Engineer: The target is a bacterial phage integrase N-terminal SAM-like domain-containing protein: MRETKTKDLDNVFFWETAWRFLDYELLKIRKKSLNTVAAYRASLNIYIDYLENVKGIRRENICFSDLGKENLKEYLMWMTEDKKWSPKTCNLRMTAIRSLLSYASEECIDITPLSVSSKTGPMSRFSAN

The starting binder is a nanobody: QVQLVESGGGLVQAGGSLRLSCTASGYTLSGFYLAWYRQAPGKERELVAAIGPVGFTNYADSVKGRFTISRDNTKNTVSLQMDSLKPEDTAVYYCNAVDYYRRGGRILDFWGQGTQVTVSS

Co-folded model of the target and the binder:
């Protein structure tokens, strides 16, 4: 049994951190436009939908380890080979994930290895968004 | 050092209700991620419910719709309202508090001593 991957606290921490990144850090601290924040949200939601629909990881089980190196490698292949998105679009999608990980690593030291490897969305479709 | 003290456990008939409470001393819980876990004899400890400082929640599938986690930062308390209790809810229930925003060291992870909940059929 994998204790750290099944903790619901890690799930709540992920969603609250993603919410703070989008609605506080980008908007209030970095002063990004509403259109820019919406673009980051859309890109993160696409990865969360990928985790749910392709990897079978439900929103209530998502945690930061699901943004790890192996999952991101598979996501990149899925975007290029299955969705056949342009390199520009794939880079846009990956940038949102890396930016969230970078933000999270500044808030919690345990996220730092995931951010370096370049490695969500909660409840986002019905709650804090 | 945080001390977590659970209360509100006891014996109840199936279909009944209990409210568990967990109060902290030594630290304020306002920035903590809070949870209730439970452990039945011979089984592994499992998460029941979790709540973050912003108010996002998550529940084990087996308790959704029956249990409600809440926090009251002014009383430094986290609570678990347990409705429509079943015999399979019988367990020792533990309060857990985690500070993910560690500075200069370790994630702080505190546990209460537990409170027994027994649901008779």

How does it sit, numbering each chain sequentially rather than by an antibody scheme?

Analyst: All structures and binding effects here are computed predictions, not laboratory measurements. The binder's CDR1 residue Y33 rests against target V12, F13 and E16, hydrogen-bonding to E16 and R20. In CDR2, the backbone of V54, G55 and F56 bonds to target E16, while V54 and F56 lean on target W19. In CDR3, Y100 meets target D10 and F13, Y101 bonds to target R20, and R102 pairs with target D110.

Engineer: Does the first candidate, V54I+I107L, improve binding?

Analyst: No, predicted binding is far worse. Binder V54 lies against target E16 and W19, and CDR3's I107 grazes target D110. Both substitutions are conservative, yet the candidate has no reliable placement, and neither can be blamed alone.

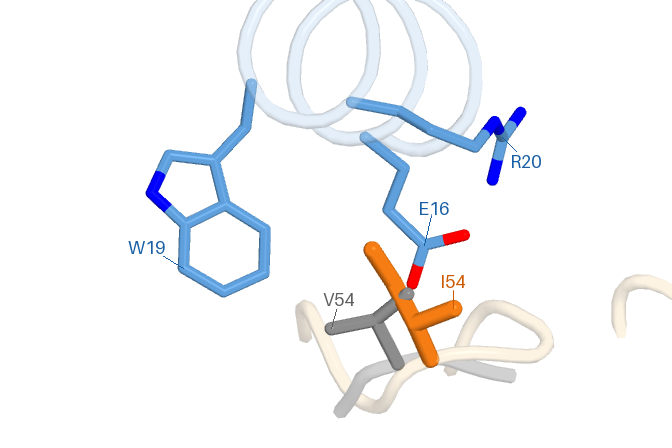
Binder V54I is shown with the old side chain in gray, the new in orange, and target E16, W19 and R20 in blue. In every panel, a dashed line is a polar contact in that particular model; the text goes by what most predictions agree on, which may be fewer bonds.

Engineer: Good or bad for binding: G105L?

Analyst: Very bad, the prediction says. This CDR3 glycine only brushes target I109, and with leucine no convincing complex emerges. In this design, the loop may lack the room or flexibility for a side chain there.

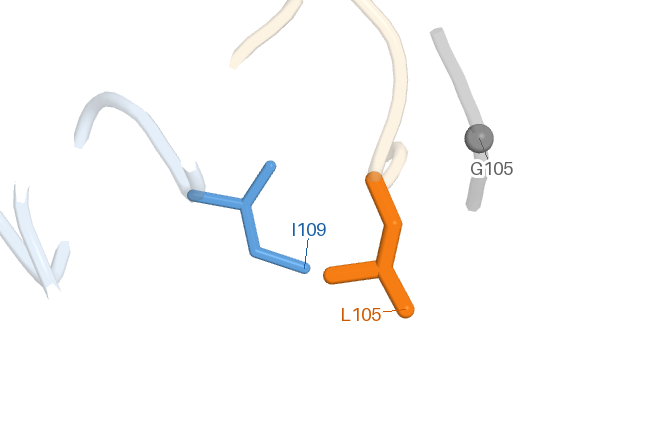
Binder G105L is overlaid on the earlier pose beside target I109.

Engineer: My colleague thinks Y101L+R103K binds more poorly than the running best. Is that true?

Analyst: Yes, it is predicted to bind far more poorly, with no settled pose. Binder Y101 bonds to target R20 and lies against E107, while binder R103 has no steady partner. Leucine lacks tyrosine's hydroxyl and ring, which might matter, though the two substitutions aren't separated.

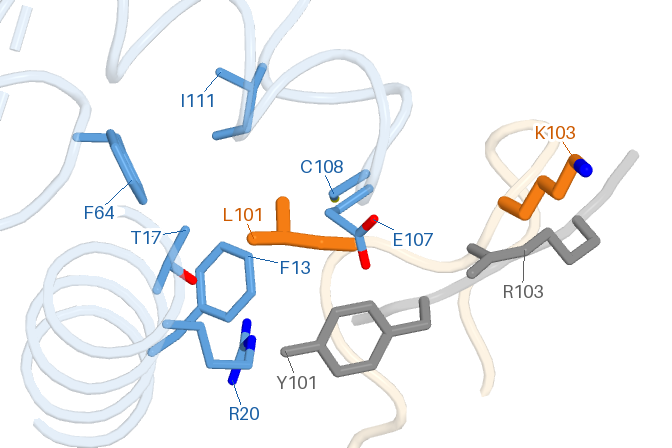
Binder Y101L+R103K is overlaid on the earlier pose near target F13, R20 and E107.

Engineer: Briefly: V54H+Y100K and binding?

Analyst: Little predicted effect, so the starting design stays. Binder H54 keeps the backbone bond to target E16, adds a side-chain bond, and reaches R20. Binder K100 gives up tyrosine's bonds to target D10 and its packing on F13. The pose shifts: binder Y101 now bonds to target D10, while binder Y33 loses its bond to target R20. Gains and losses may cancel.

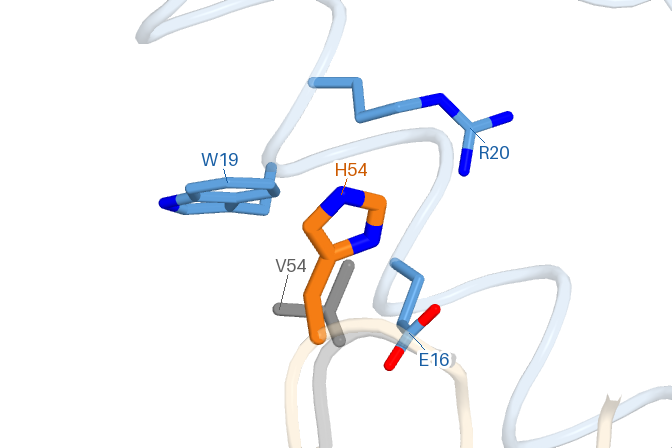
Binder V54H appears with target E16, W19 and R20.

Engineer: Describe how Y59G+R102P binds compared with the running best.

Analyst: Much more weakly in the prediction, with no dependable placement. Proline cannot replace binder R102's salt bridge to target D110 and may distort CDR3. Binder Y59 has no steady target contact, but glycine could loosen CDR2, so either might contribute.

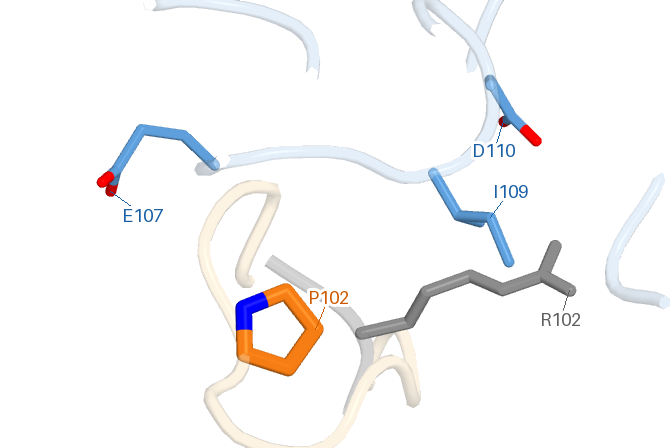
Binder R102P appears with target E107, I109 and D110.

Engineer: Would you expect G52R to loosen the binder's hold?

Analyst: Yes, the modelled hold loosens greatly, leaving no trustworthy pose. CDR2's G52 just reaches target V12 and E16. Arginine could complement the glutamate's charge, but its bulk probably crowds the loop that cradles it.

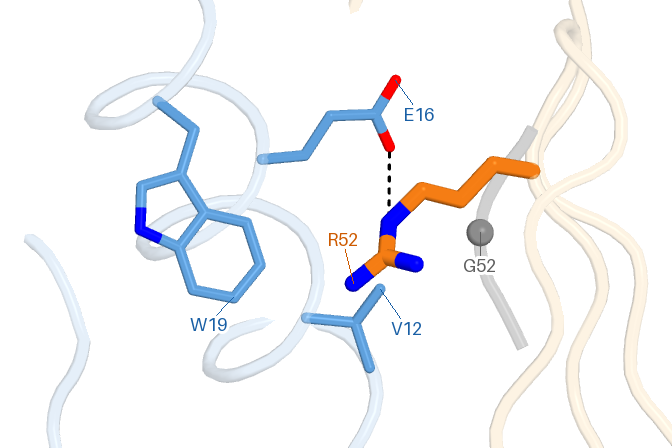
Binder G52R appears with target V12, E16 and W19.

Engineer: Does A35M+F56W improve binding?

Analyst: No, computed binding is far worse. CDR1's A35 sits against target L9, and binder F56 against target W15, E16 and W19. Both substitutions enlarge side chains already in contact, so crowding is plausible, but there is no firm pose to confirm it.

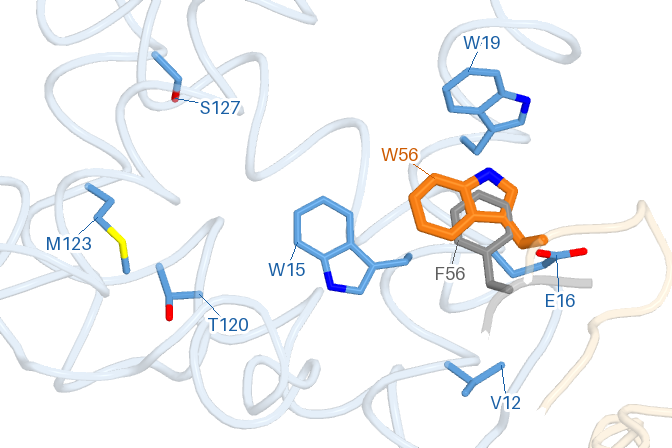
Binder F56W appears with target V12, W15, E16 and W19.

Engineer: Good or bad for binding: Y101L+I107V?

Analyst: Predicted to be very bad, with the placement uncertain. Binder position 101 again loses the tyrosine that meets target R20, while position 107 shrinks beside target D110. Suspicion falls on Y101L, though it never appears alone.

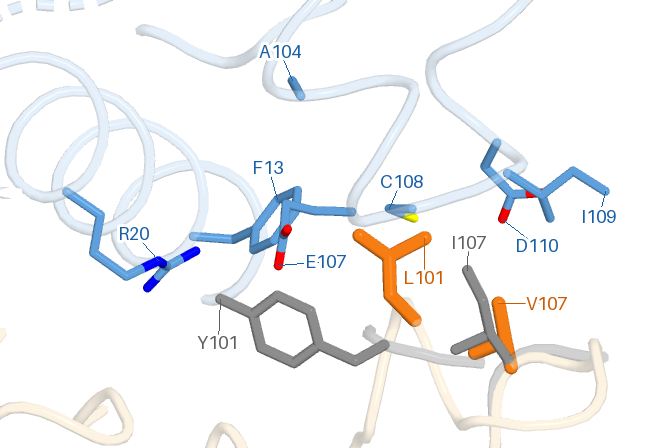
Binder Y101L+I107V is overlaid on the earlier pose near target R20, E107 and D110.

Engineer: My colleague expects Y100I to bind more poorly than the running best. Do you agree?

Analyst: Yes, far more poorly by prediction, and no clear pose forms. Binder Y100 bonds to the backbone and side chain of target D10 and rests on F13. Isoleucine's branched side chain offers neither a ring nor hydrogen bonding, a likely reason.

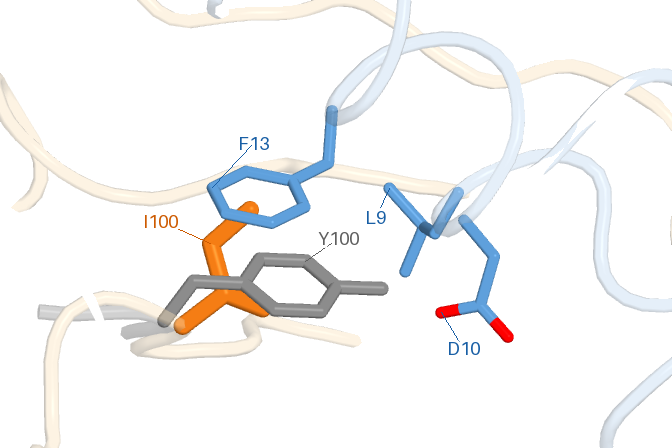
Binder Y100I is overlaid on the earlier pose near target L9, D10 and F13.

Engineer: Briefly: P53V and binding?

Analyst: It sharply impairs predicted binding and leaves the pose unresolved. Binder P53 only skims target E16, so contacts explain little. Proline may shape the CDR2 turn that presents its backbone to that glutamate.

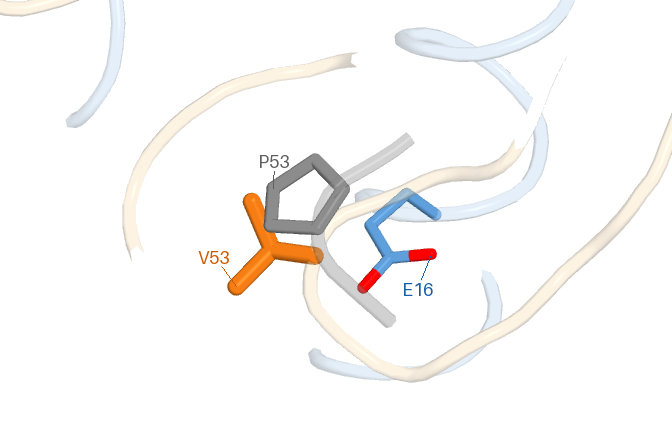
Binder P53V appears with target E16.

Engineer: Describe how Y100M compares with the running best.

Analyst: It is expected to bind much more weakly, without a reliable pose. Methionine is more flexible than isoleucine, but apparently it too cannot replace tyrosine against target D10 and F13. The earlier lysine was tolerated alongside V54H and a shifted pose, which may have compensated.

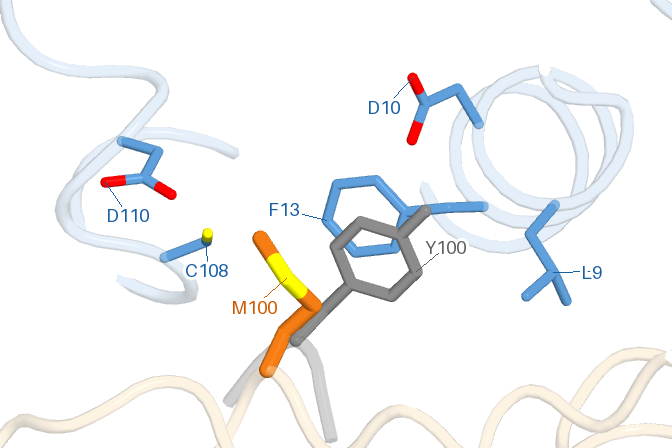
Binder Y100M is overlaid on the earlier pose near target L9, D10 and F13.

Engineer: Would you expect I107K to loosen the hold?

Analyst: No, the predicted hold tightens, and this becomes the running best. Where binder I107 grazes target D110, lysine forms a salt bridge with target D10. Binder R102 loses its bridge to target D110, but a positive charge near these aspartates seems worth the trade.

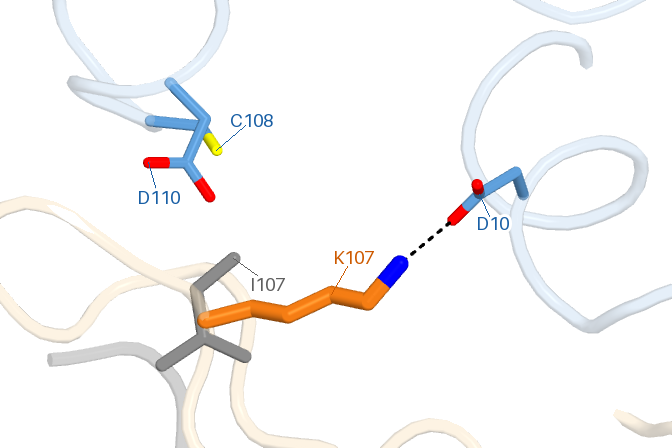
Binder I107K appears with target D10, C108 and D110.

Engineer: With that carried forward, does V54K+K107Y improve binding?

Analyst: No, it's predicted to be roughly neutral, so neither is kept. Binder K54 preserves valine's contacts with target E16 and W19. Binder Y107 loses the bridge to target D10 and merely brushes D110, while framework Y37 gains a bond to target L9's backbone, perhaps offsetting that.

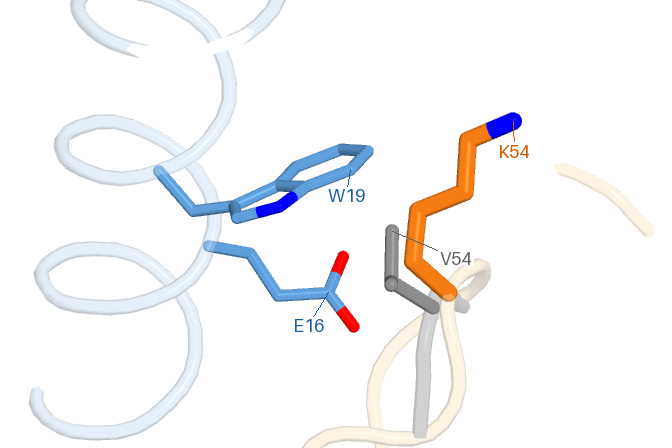
Binder V54K appears with target E16 and W19.

Engineer: Good or bad for binding: Y33L+D109N?

Analyst: Good, by prediction, and both join the running best. Binder L33 drops tyrosine's bonds to target E16 and R20 but keeps the hydrophobic patch of L9, V12 and F13. Binder P53 settles against target E16 and binder Y101 gains bonds to target T17, although binder Y100 loses its bond to target D10's backbone. CDR3 position 109 has no steady contact before or after, but removing its negative charge might suit this acidic surface. Neither substitution earns sole credit.

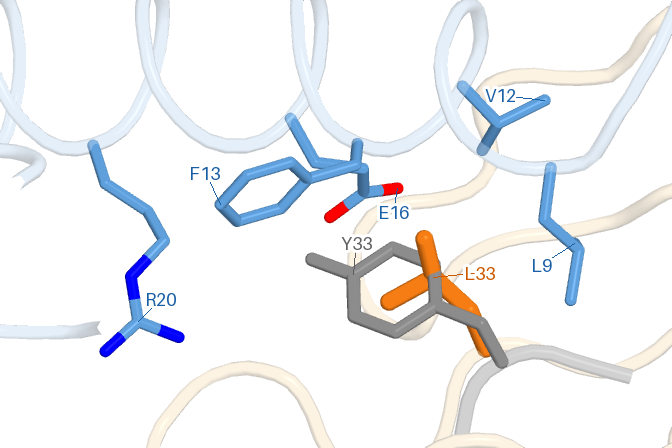
Binder Y33L appears with target L9, V12, F13, E16 and R20.

Engineer: Is my colleague right that R103L binds more poorly than this running best?

Analyst: Yes, predicted binding is far poorer. By now binder R103 engages target E107 through packing, a salt bridge and a backbone bond. Leucine keeps none of these, and binder R102's backbone bond to target E107 goes too. Binder K107 replaces R106 as the partner of target D110. The arginine at 103 probably anchors this stretch of CDR3.

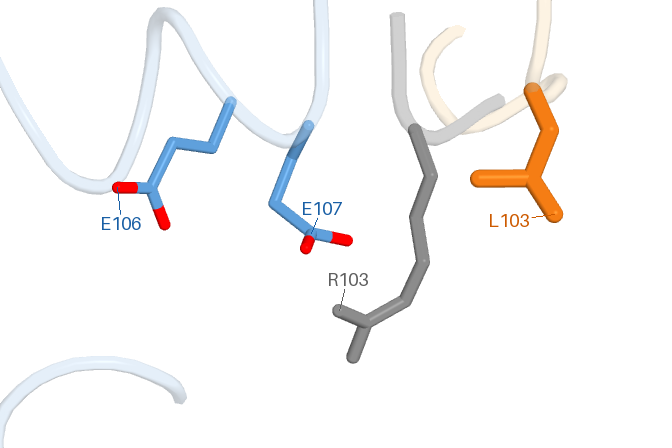
Binder R103L appears with target E106 and E107.

Engineer: Briefly: Y100E and binding?

Analyst: It impairs modelled binding. Binder E100 still meets target F13, but loses tyrosine's contact with L9 and bond to D10, whose negative charge may repel it. Elsewhere, binder L33 slips off target V12 and binder R103 loses its backbone bond to target E107.

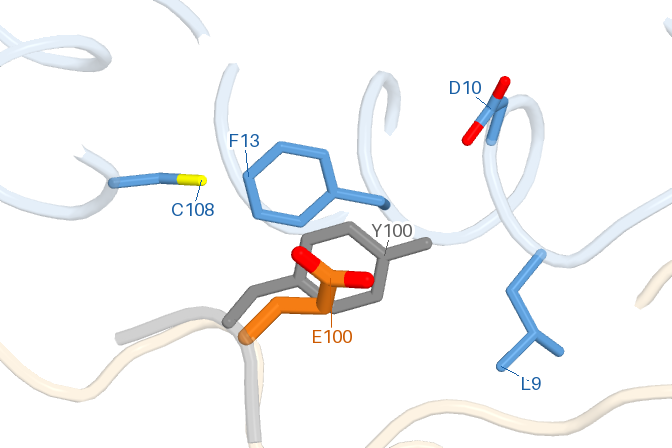
Binder Y100E appears with target L9, D10, F13 and C108.

Engineer: Describe how G105L binds compared with the current running best.

Analyst: More tightly, in the prediction, so it is kept. Binder G105 has by now acquired a backbone bond to target I109, which leucine only grazes. Binder R103 takes up backbone bonding to that residue, and binder K107 replaces R106 in bridging to target D110, while binder Y101 leaves target E107. The same substitution fares far worse in the starting design, so the intervening changes presumably let the loop accommodate it.

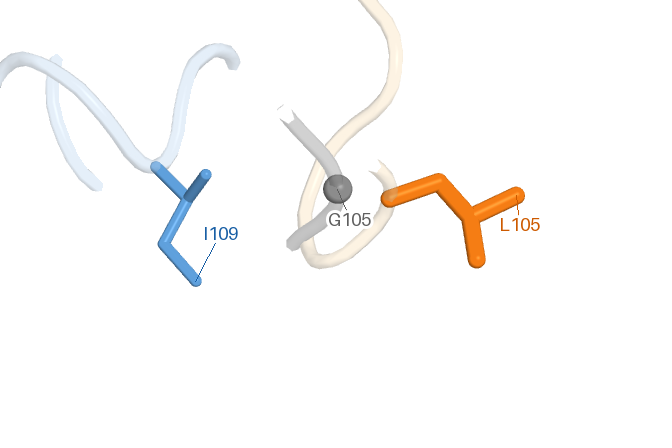
Binder G105L appears with target I109.

Engineer: Which design is best overall?

Analyst: Y33L+G105L+I107K+D109N, with a confident interface and far better predicted binding than the start: QVQLVESGGGLVQAGGSLRLSCTASGYTLSGFLLAWYRQAPGKERELVAAIGPVGFTNYADSVKGRFTISRDNTKNTVSLQMDSLKPEDTAVYYCNAVDYYRRGLRKLNFWGQGTQVTVSS

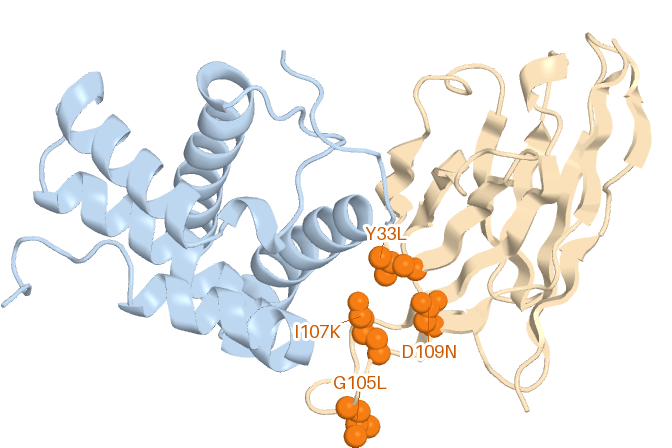
The final complex shows the target in pale blue and the binder in pale orange, with side chains that differ from the start as orange spheres.

Engineer: What does this target want from a binder?

Analyst: The predictions favor hydrophobic cover for target L9, V12 and F13, supplied by binder L33, A35 and V98, and a CDR2 backbone that bonds to target E16, with binder F56 against target W15 and W19. In CDR3, they favor tyrosines at 100 and 101, combining packing with bonds to target D10 and T17, and positive side chains at 103 and 107 for target E107 and D110.

They disfavor arginine at binder 52, valine at 53, leucine at 103, and aliphatic or acidic replacements at 100. Binder position 54 accepts histidine or lysine in some combinations, and leucine at 105 is favored only once the other retained substitutions are in place.